Side-chain swaps in a nanobody against a bacterial nucleotidyl transferase domain

The site posed a mixed chemical problem: a largely helical surface on which aromatic and aliphatic side chains lay among both acidic and basic ones. A binder had to cover the nonpolar groups without stranding the charges beside them. The target was a polymerase nucleotidyl transferase domain-containing protein from Bacteroidota, possibly one domain of a longer chain, and the binder was a nanobody. All structures and effects described here came from a model, and none was checked by experiment.

Target sequence: MKLNKPQIIDKIIKFFQKDGRIAKAWIFGSFARGDYNNYSDIDLMVKYNNPEKVSLFDFAEIAYLLEQKIKIKVDLVEEGYIKPFAWETAKNDIKLIYG

Starting nanobody: QVQLVESGGGSVQAGGSLRLSCAASGNTSNIFLRGWFRQAPGKEREGVAALIVKFGATYYADSVKGRFTVSLDNAKNTVYLQMNSLKPEDTALYYCAAGEIVDEDDDGDPELEDYWGQGTQVTVSA

Structure prediction before any mutation:
Amino acid sequence: MKLNKPQIIDKIIKFFQKDGRIAKAWIFGSFARGDYNNYSDIDLMVKYNNPEKVSLFDFAEIAYLLEQKIKIKVDLVEEGYIKPFAWETAKNDIKLIYG
Amino acid sequence: QVQLVESGGGSVQAGGSLRLSCAASGNTSNIFLRGWFRQAPGKEREGVAALIVKFGATYYADSVKGRFTVSLDNAKNTVYLQMNSLKPEDTALYYCAAGEIVDEDDDGDPELEDYWGQGTQVTVSA
């Protein structure tokens, strides 16, 4: 159950700091707007430090381990891979949280 | 210890299909991630498909989306890669892989270990 946006964001920041693969991260969607509920996923966009060395397993590991840390499902997407129609919505609520 | 054994590779003409299998043995209770990589001659190894065991979430390389499907049979502890509409560009040595949480560090953060199969050859002729 998500109770506190600032605490959840702090956990995400600390996870990325320790993990080391992420250069920048943004939240968007309902979590960014503050209109999320107990069933909402957290939408995250990330930029990797070394994108050419990031495998599919790295992506899946980050998503899974972050979910285990914060106990909330995470929808993780790489910067530049948000489809244009989704970006038109996301650009209005996206917020840099790391990096 | 976890051991992974691939099977199902072979030769097929373009447009054909193959199904790869990856049986896992040993203590798999902490395996959280299963998937497939491939390496063509002269190229870097690339991820093809991945599956999160707990939730069934799947991920695919853009080059195989819509053609390949990864799935898990928990009863047989076996991951499959169904490869349809094969192209010559899919020719590669295919490896199954698994990610395991083996321990936690002093801060309670997971320590990871990856396991790899020996690979099975897929050859797609024009």

Residues were numbered sequentially along each chain, not by an antibody scheme. In the starting model, the binder's L33 (CDR1), F37 (framework), A50 (CDR2) and A97 (CDR3) surrounded target F57. Binder Y59 lay across target L56, F59 and A60, while binder F32, I52 and F55 met target Y64. CDR3 aspartates paired with target K18 and K69. Each variant was made from, and compared with, the best design so far, called the reference.

The first variant combined G35W in CDR1 with P110Y in CDR3 and was predicted to bind far worse. Binder G35 had only grazed target F57, and P110 had rested on target L65. The variant could not be placed on the target with confidence, so its contacts offered no explanation. Either the bulk of tryptophan or the loss of proline's backbone constraint might have been responsible.

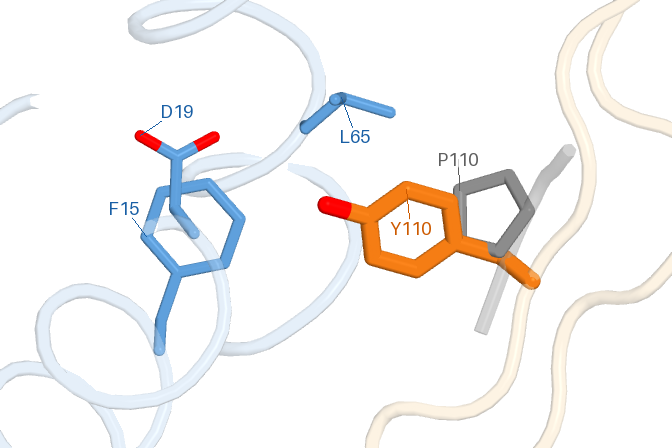
P110Y near target F15, D19 and L65, with the old side chain in gray, the new one in orange and target residues in blue. The close-ups each come from a single predicted structure, whose polar contacts are dashed; the description keeps to bonds found in a majority of the models.

The CDR2 swap F55N was expected to help. The phenylalanine had lain against target Y64, whereas the asparagine only brushed target E67. Losing an aromatic contact did not explain the gain, though a small polar residue may have suited this loop position near an acidic side chain. This variant became the reference.

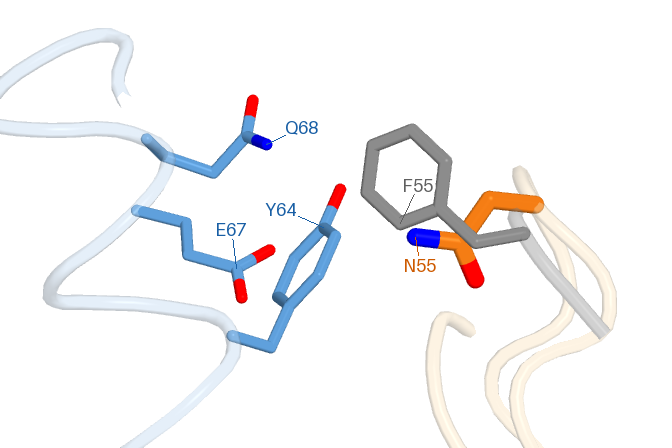
F55N beside target Y64, E67 and Q68.

With L33M in CDR1, the nanobody was less likely to bind, by the model. Methionine touched the same target residues as leucine, F57, A60 and E61, but binder A50 lost its contact with target L56. The longer, more flexible chain may have slightly altered the neighboring packing. Leucine was retained.

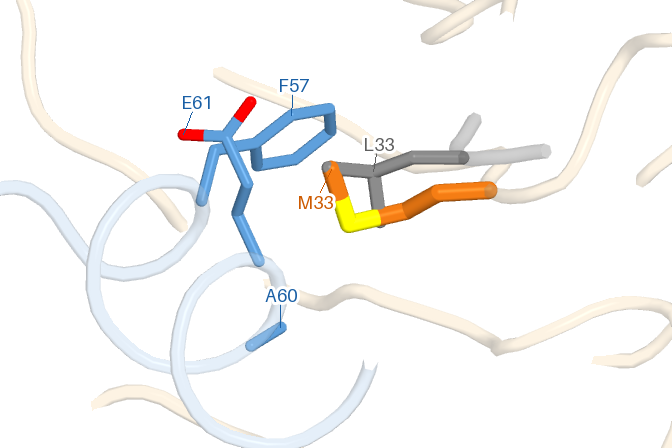
L33M among target F57, A60 and E61.

G99R, in CDR3, was predicted to bind better. Glycine had scarcely reached target F57; arginine lay against that ring and formed salt bridges with target D58 and E61. The unfavorable approach of binder D114 to target E61 also disappeared. These gains apparently outweighed the arginine's closeness to the like charge of target R21 and the loss of two other interactions, binder D105 with target K18 and binder L112 with target L65. The swap joined F55N in the reference.

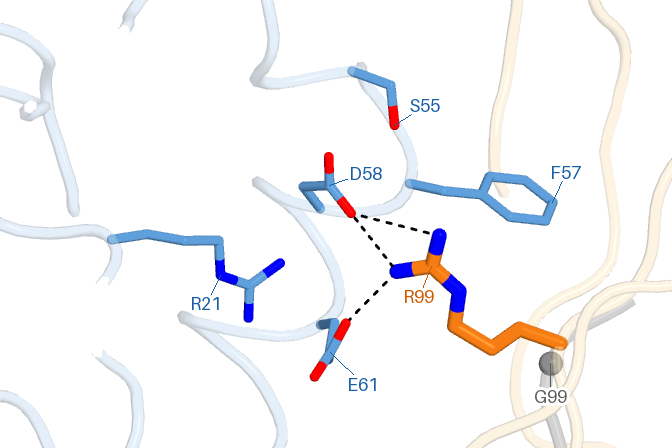
G99R with target R21, S55, F57, D58 and E61.

Shortening a CDR3 side chain with L112V left predicted binding about the same. Leucine had rested against target E61, which valine hardly reached. That contact, between a nonpolar side chain and a charged one, evidently contributed little. The reference stood.

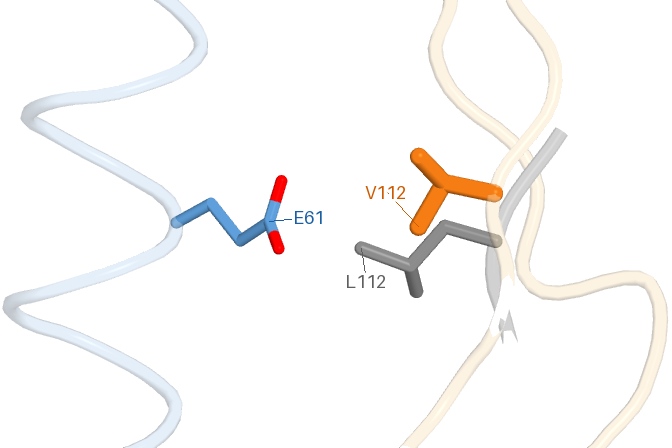
L112V next to target E61.

R99Y was expected to hurt. Tyrosine kept the contact with target F57 and removed the like-charge pairing with target R21, and binder D105 regained its salt bridge to target K18. However, the salt bridges to target D58 and E61 were gone. This suggested that arginine's value lay in its charge as well as its packing, and it stayed.

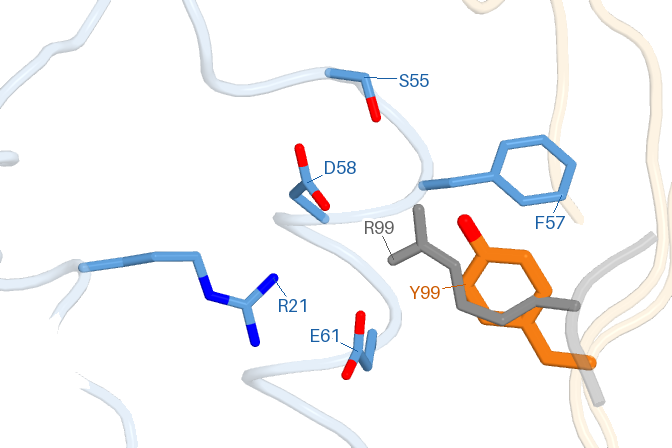
R99Y with target R21, S55, F57, D58 and E61.

L33M together with the CDR2 swap A50E was predicted to bind far worse. The nanobody shifted on the target, leaving M33 without a stable contact. Alanine at position 50 had touched target L56 and F57, but glutamate met only F57. Binder F37, Y59 and A97 also lost contacts, while F32 and I101 moved onto target L65. A carboxylate in this nonpolar patch was a plausible cause, although A50E was not examined alone. Neither swap was kept.

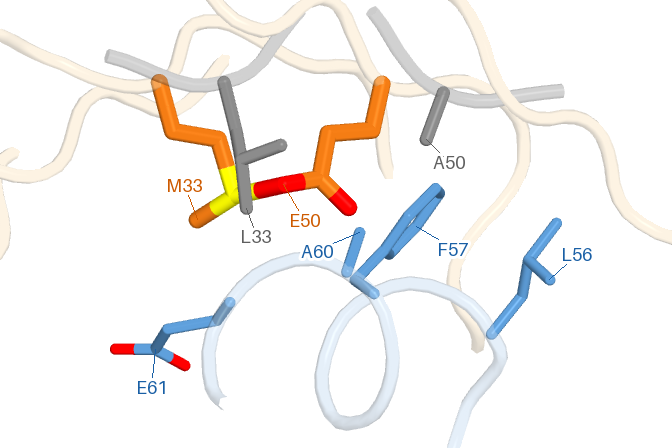
A50E and L33M near target L56, F57, A60 and E61.

By the model, the CDR2 variant I52P was about as likely to bind as the reference. Isoleucine had touched target A60 and Y64, and proline kept only Y64. A compact nonpolar side chain against the ring seemed sufficient, but brought no advantage, so isoleucine remained.

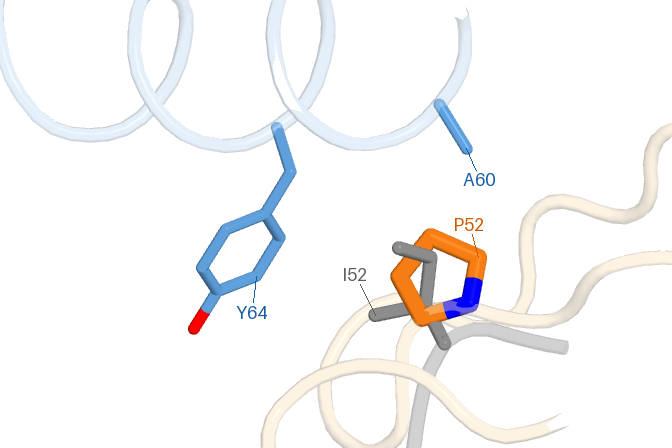
I52P beside target A60 and Y64.

K54R, also in CDR2, was expected neither to help nor to hurt. Lysine and arginine both lay against target Y64. Exchanging one long, positively charged chain for another added no interaction, and the swap was not adopted.

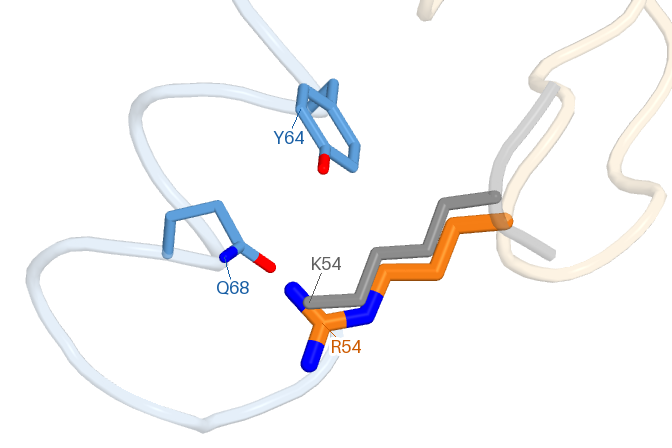
K54R near target Y64 and Q68.

The L33H variant was predicted to bind far worse. Like leucine, histidine contacted target F57, A60 and E61, and it added a hydrogen bond to the backbone of F57. The contacts alone therefore did not account for the loss. One possibility was that burying a rigid polar ring cost more than the hydrogen bond returned. The reference kept leucine.

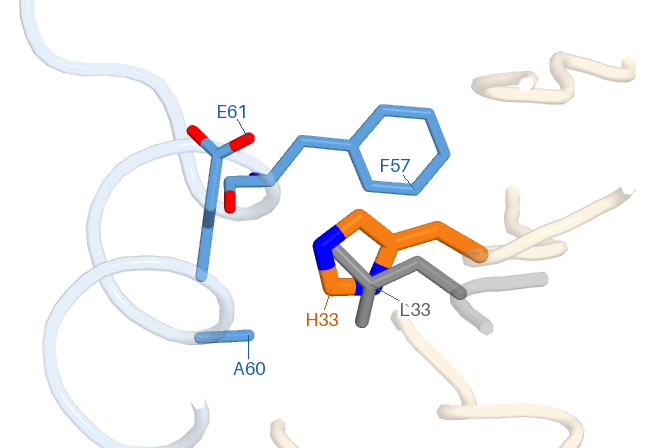
L33H among target F57, A60 and E61.

Two adjacent CDR1 swaps, L33K and R34M, made the nanobody much less likely to bind, by the model. Lysine formed a salt bridge with target E61 but gave up leucine's packing on target F57 and A60. Binder R34 had just grazed F57, and methionine made no lasting contact. The binding position shifted, with binder F37 leaving target S55 and F57, and binder A50 leaving target L56. The result was consistent with a need for nonpolar packing at position 33, but R34M could have contributed. Both swaps were dropped.

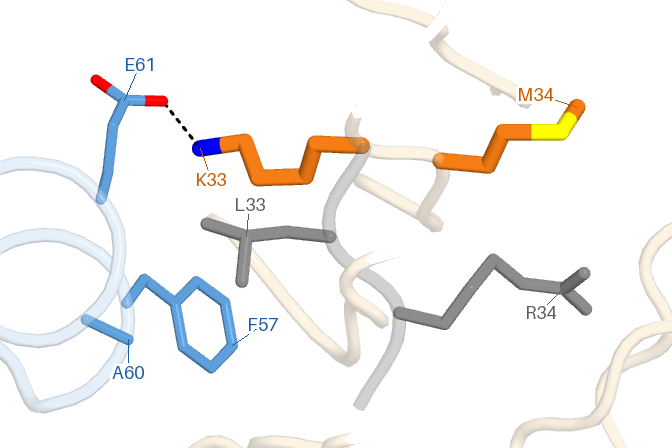
L33K and R34M near target F57, A60 and E61.

For A50V, the prediction was essentially unchanged binding. Valine preserved alanine's contacts with target L56 and F57 and also reached target A60. The position appeared to have room for a slightly larger nonpolar group, without rewarding it. Alanine was left in place.

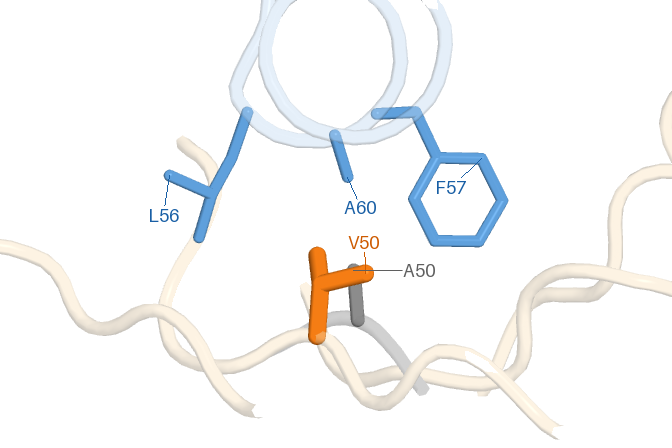
A50V against target L56, F57 and A60.

K54Y was predicted to bind about as well as the reference. Tyrosine lay against target Y64, just as lysine and arginine had. Since basic and aromatic side chains fared alike, this contact probably did not depend on charge. Lysine was retained.

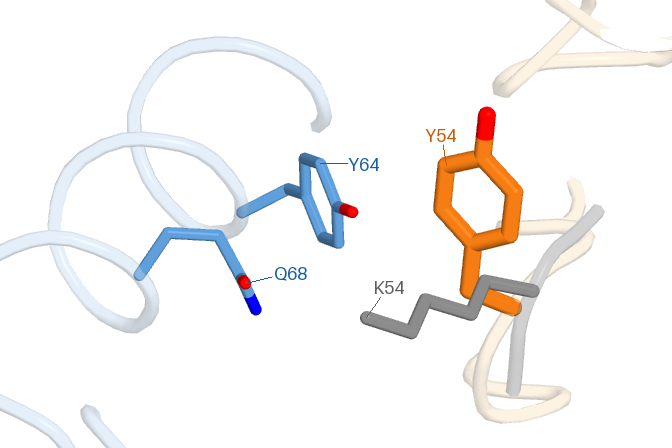
K54Y near target Y64 and Q68.

In CDR2, Y59S was expected to hurt. The binder's tyrosine had spanned target L56, F59 and A60, all of which serine could barely reach. The small side chain probably left this nonpolar surface poorly covered, and the reference was unchanged.

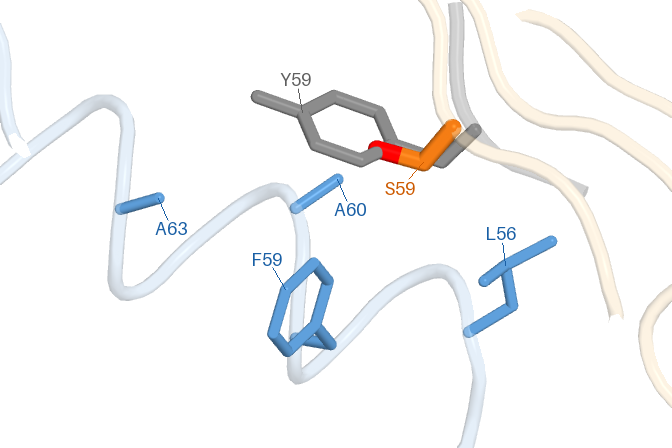
Y59S facing target L56, F59, A60 and A63.

Pairing Y59R with the CDR3 swap A97V gave a variant predicted to bind far worse. Arginine still touched target F59 and A60 but no longer L56, while valine, like alanine, contacted target F57. A charged group may have been a poor substitute for the aromatic ring, or valine may have crowded the space around F57. The two effects could not be separated, and neither swap went forward.

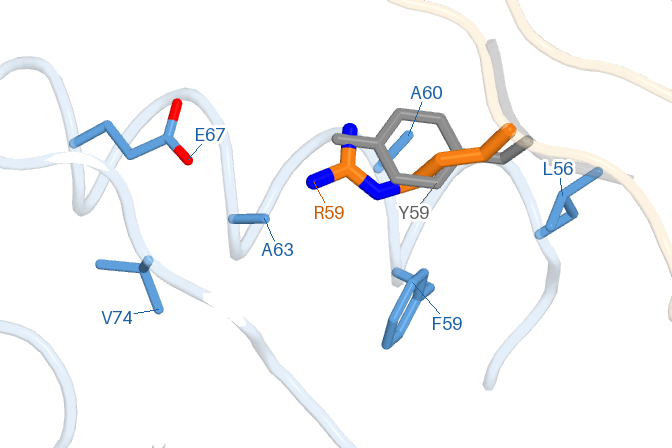
Y59R with target L56, F59, A60, A63, E67 and V74.

L33M combined with the CDR3 swap A98I was predicted to bind better. Methionine kept leucine's contacts with target F57, A60 and E61, and isoleucine, like alanine before it, only skimmed F57. The gains appeared elsewhere: binder F32 reached target L65, binder N55 settled against target Y64, and binder D105 again paired with target K18. The pair may have adjusted how the loops sat. L33M alone had been expected to hurt, but that was before R99 was present, and A98I was never tried alone, so neither swap could be credited individually. Both entered the reference.

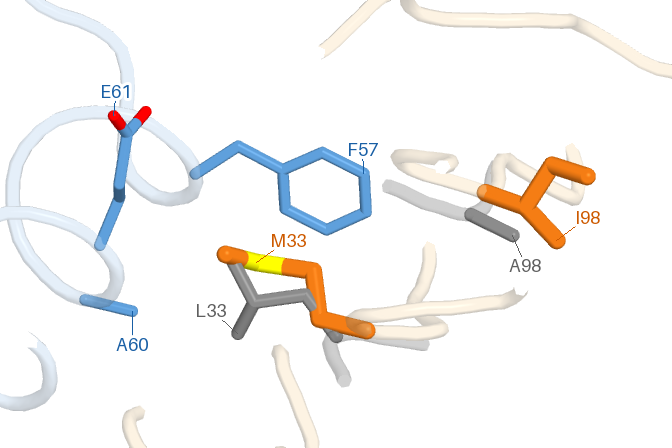
L33M and A98I near target F57, A60 and E61.

Y59D left the nanobody less likely to bind, by the model. In this reference, the binder's tyrosine covered target F59, A60 and A63, and aspartate retained only F59. A new contact between binder I52 and target A60 did not compensate. As with serine, a short polar side chain seemed unable to replace the ring, and tyrosine stayed.

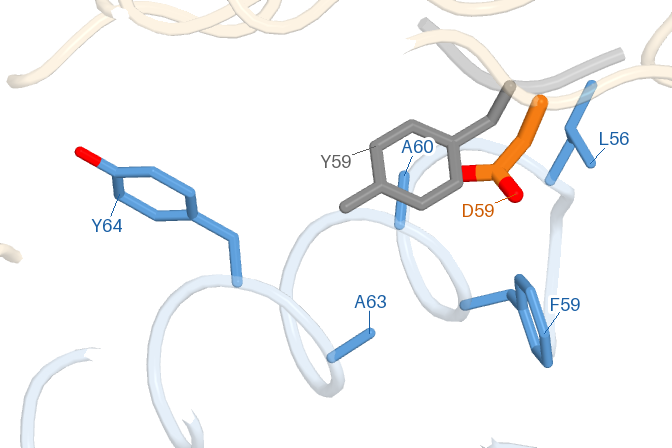
Y59D facing target L56, F59, A60, A63 and Y64.

The best design overall carried L33M, F55N, A98I and G99R. It was predicted to bind far better than the starting nanobody, and its interface was modelled with confidence.

Final nanobody: QVQLVESGGGSVQAGGSLRLSCAASGNTSNIFMRGWFRQAPGKEREGVAALIVKNGATYYADSVKGRFTVSLDNAKNTVYLQMNSLKPEDTALYYCAIREIVDEDDDGDPELEDYWGQGTQVTVSA

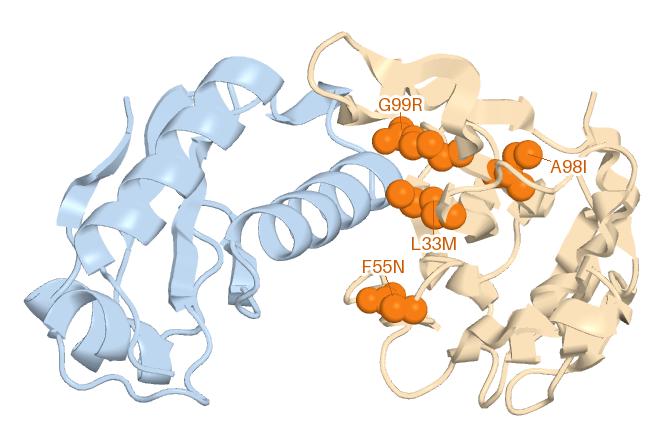
The final complex, with the target in pale blue, the binder in pale orange and the side chains that differ from the start as orange spheres.

Taken together, the predictions favored a nonpolar center with complementary charges around it. Target F57 was enclosed by binder positions 33, 37, 50, 97 and 99. Position 33 called for an aliphatic side chain, either leucine or, alongside I98 and R99, methionine. Position 50 accepted alanine or valine, and position 59 did best with tyrosine over the nonpolar surface around target F59 and A60. Arginine was preferred at position 99, where it could both lie on target F57 and pair with target D58 and E61. Asparagine was favored over phenylalanine at binder position 55, while positions 52, 54 and 112 tolerated the swaps tried. Binder D105, D107 and D109 paired with target lysines in the final model, but were never varied.

The predictions argued against histidine at binder position 33, short polar residues at 59 and loss of the positive charge at 99. With less certainty, because the swaps came in pairs, they also disfavored charged side chains at 33 and 50, arginine at 59 with valine at 97, and bulky aromatics at 35 and 110. For this target, they favored keeping the packing around F57 and A60 nonpolar and placing charge where it could reach an opposite charge without displacing that packing.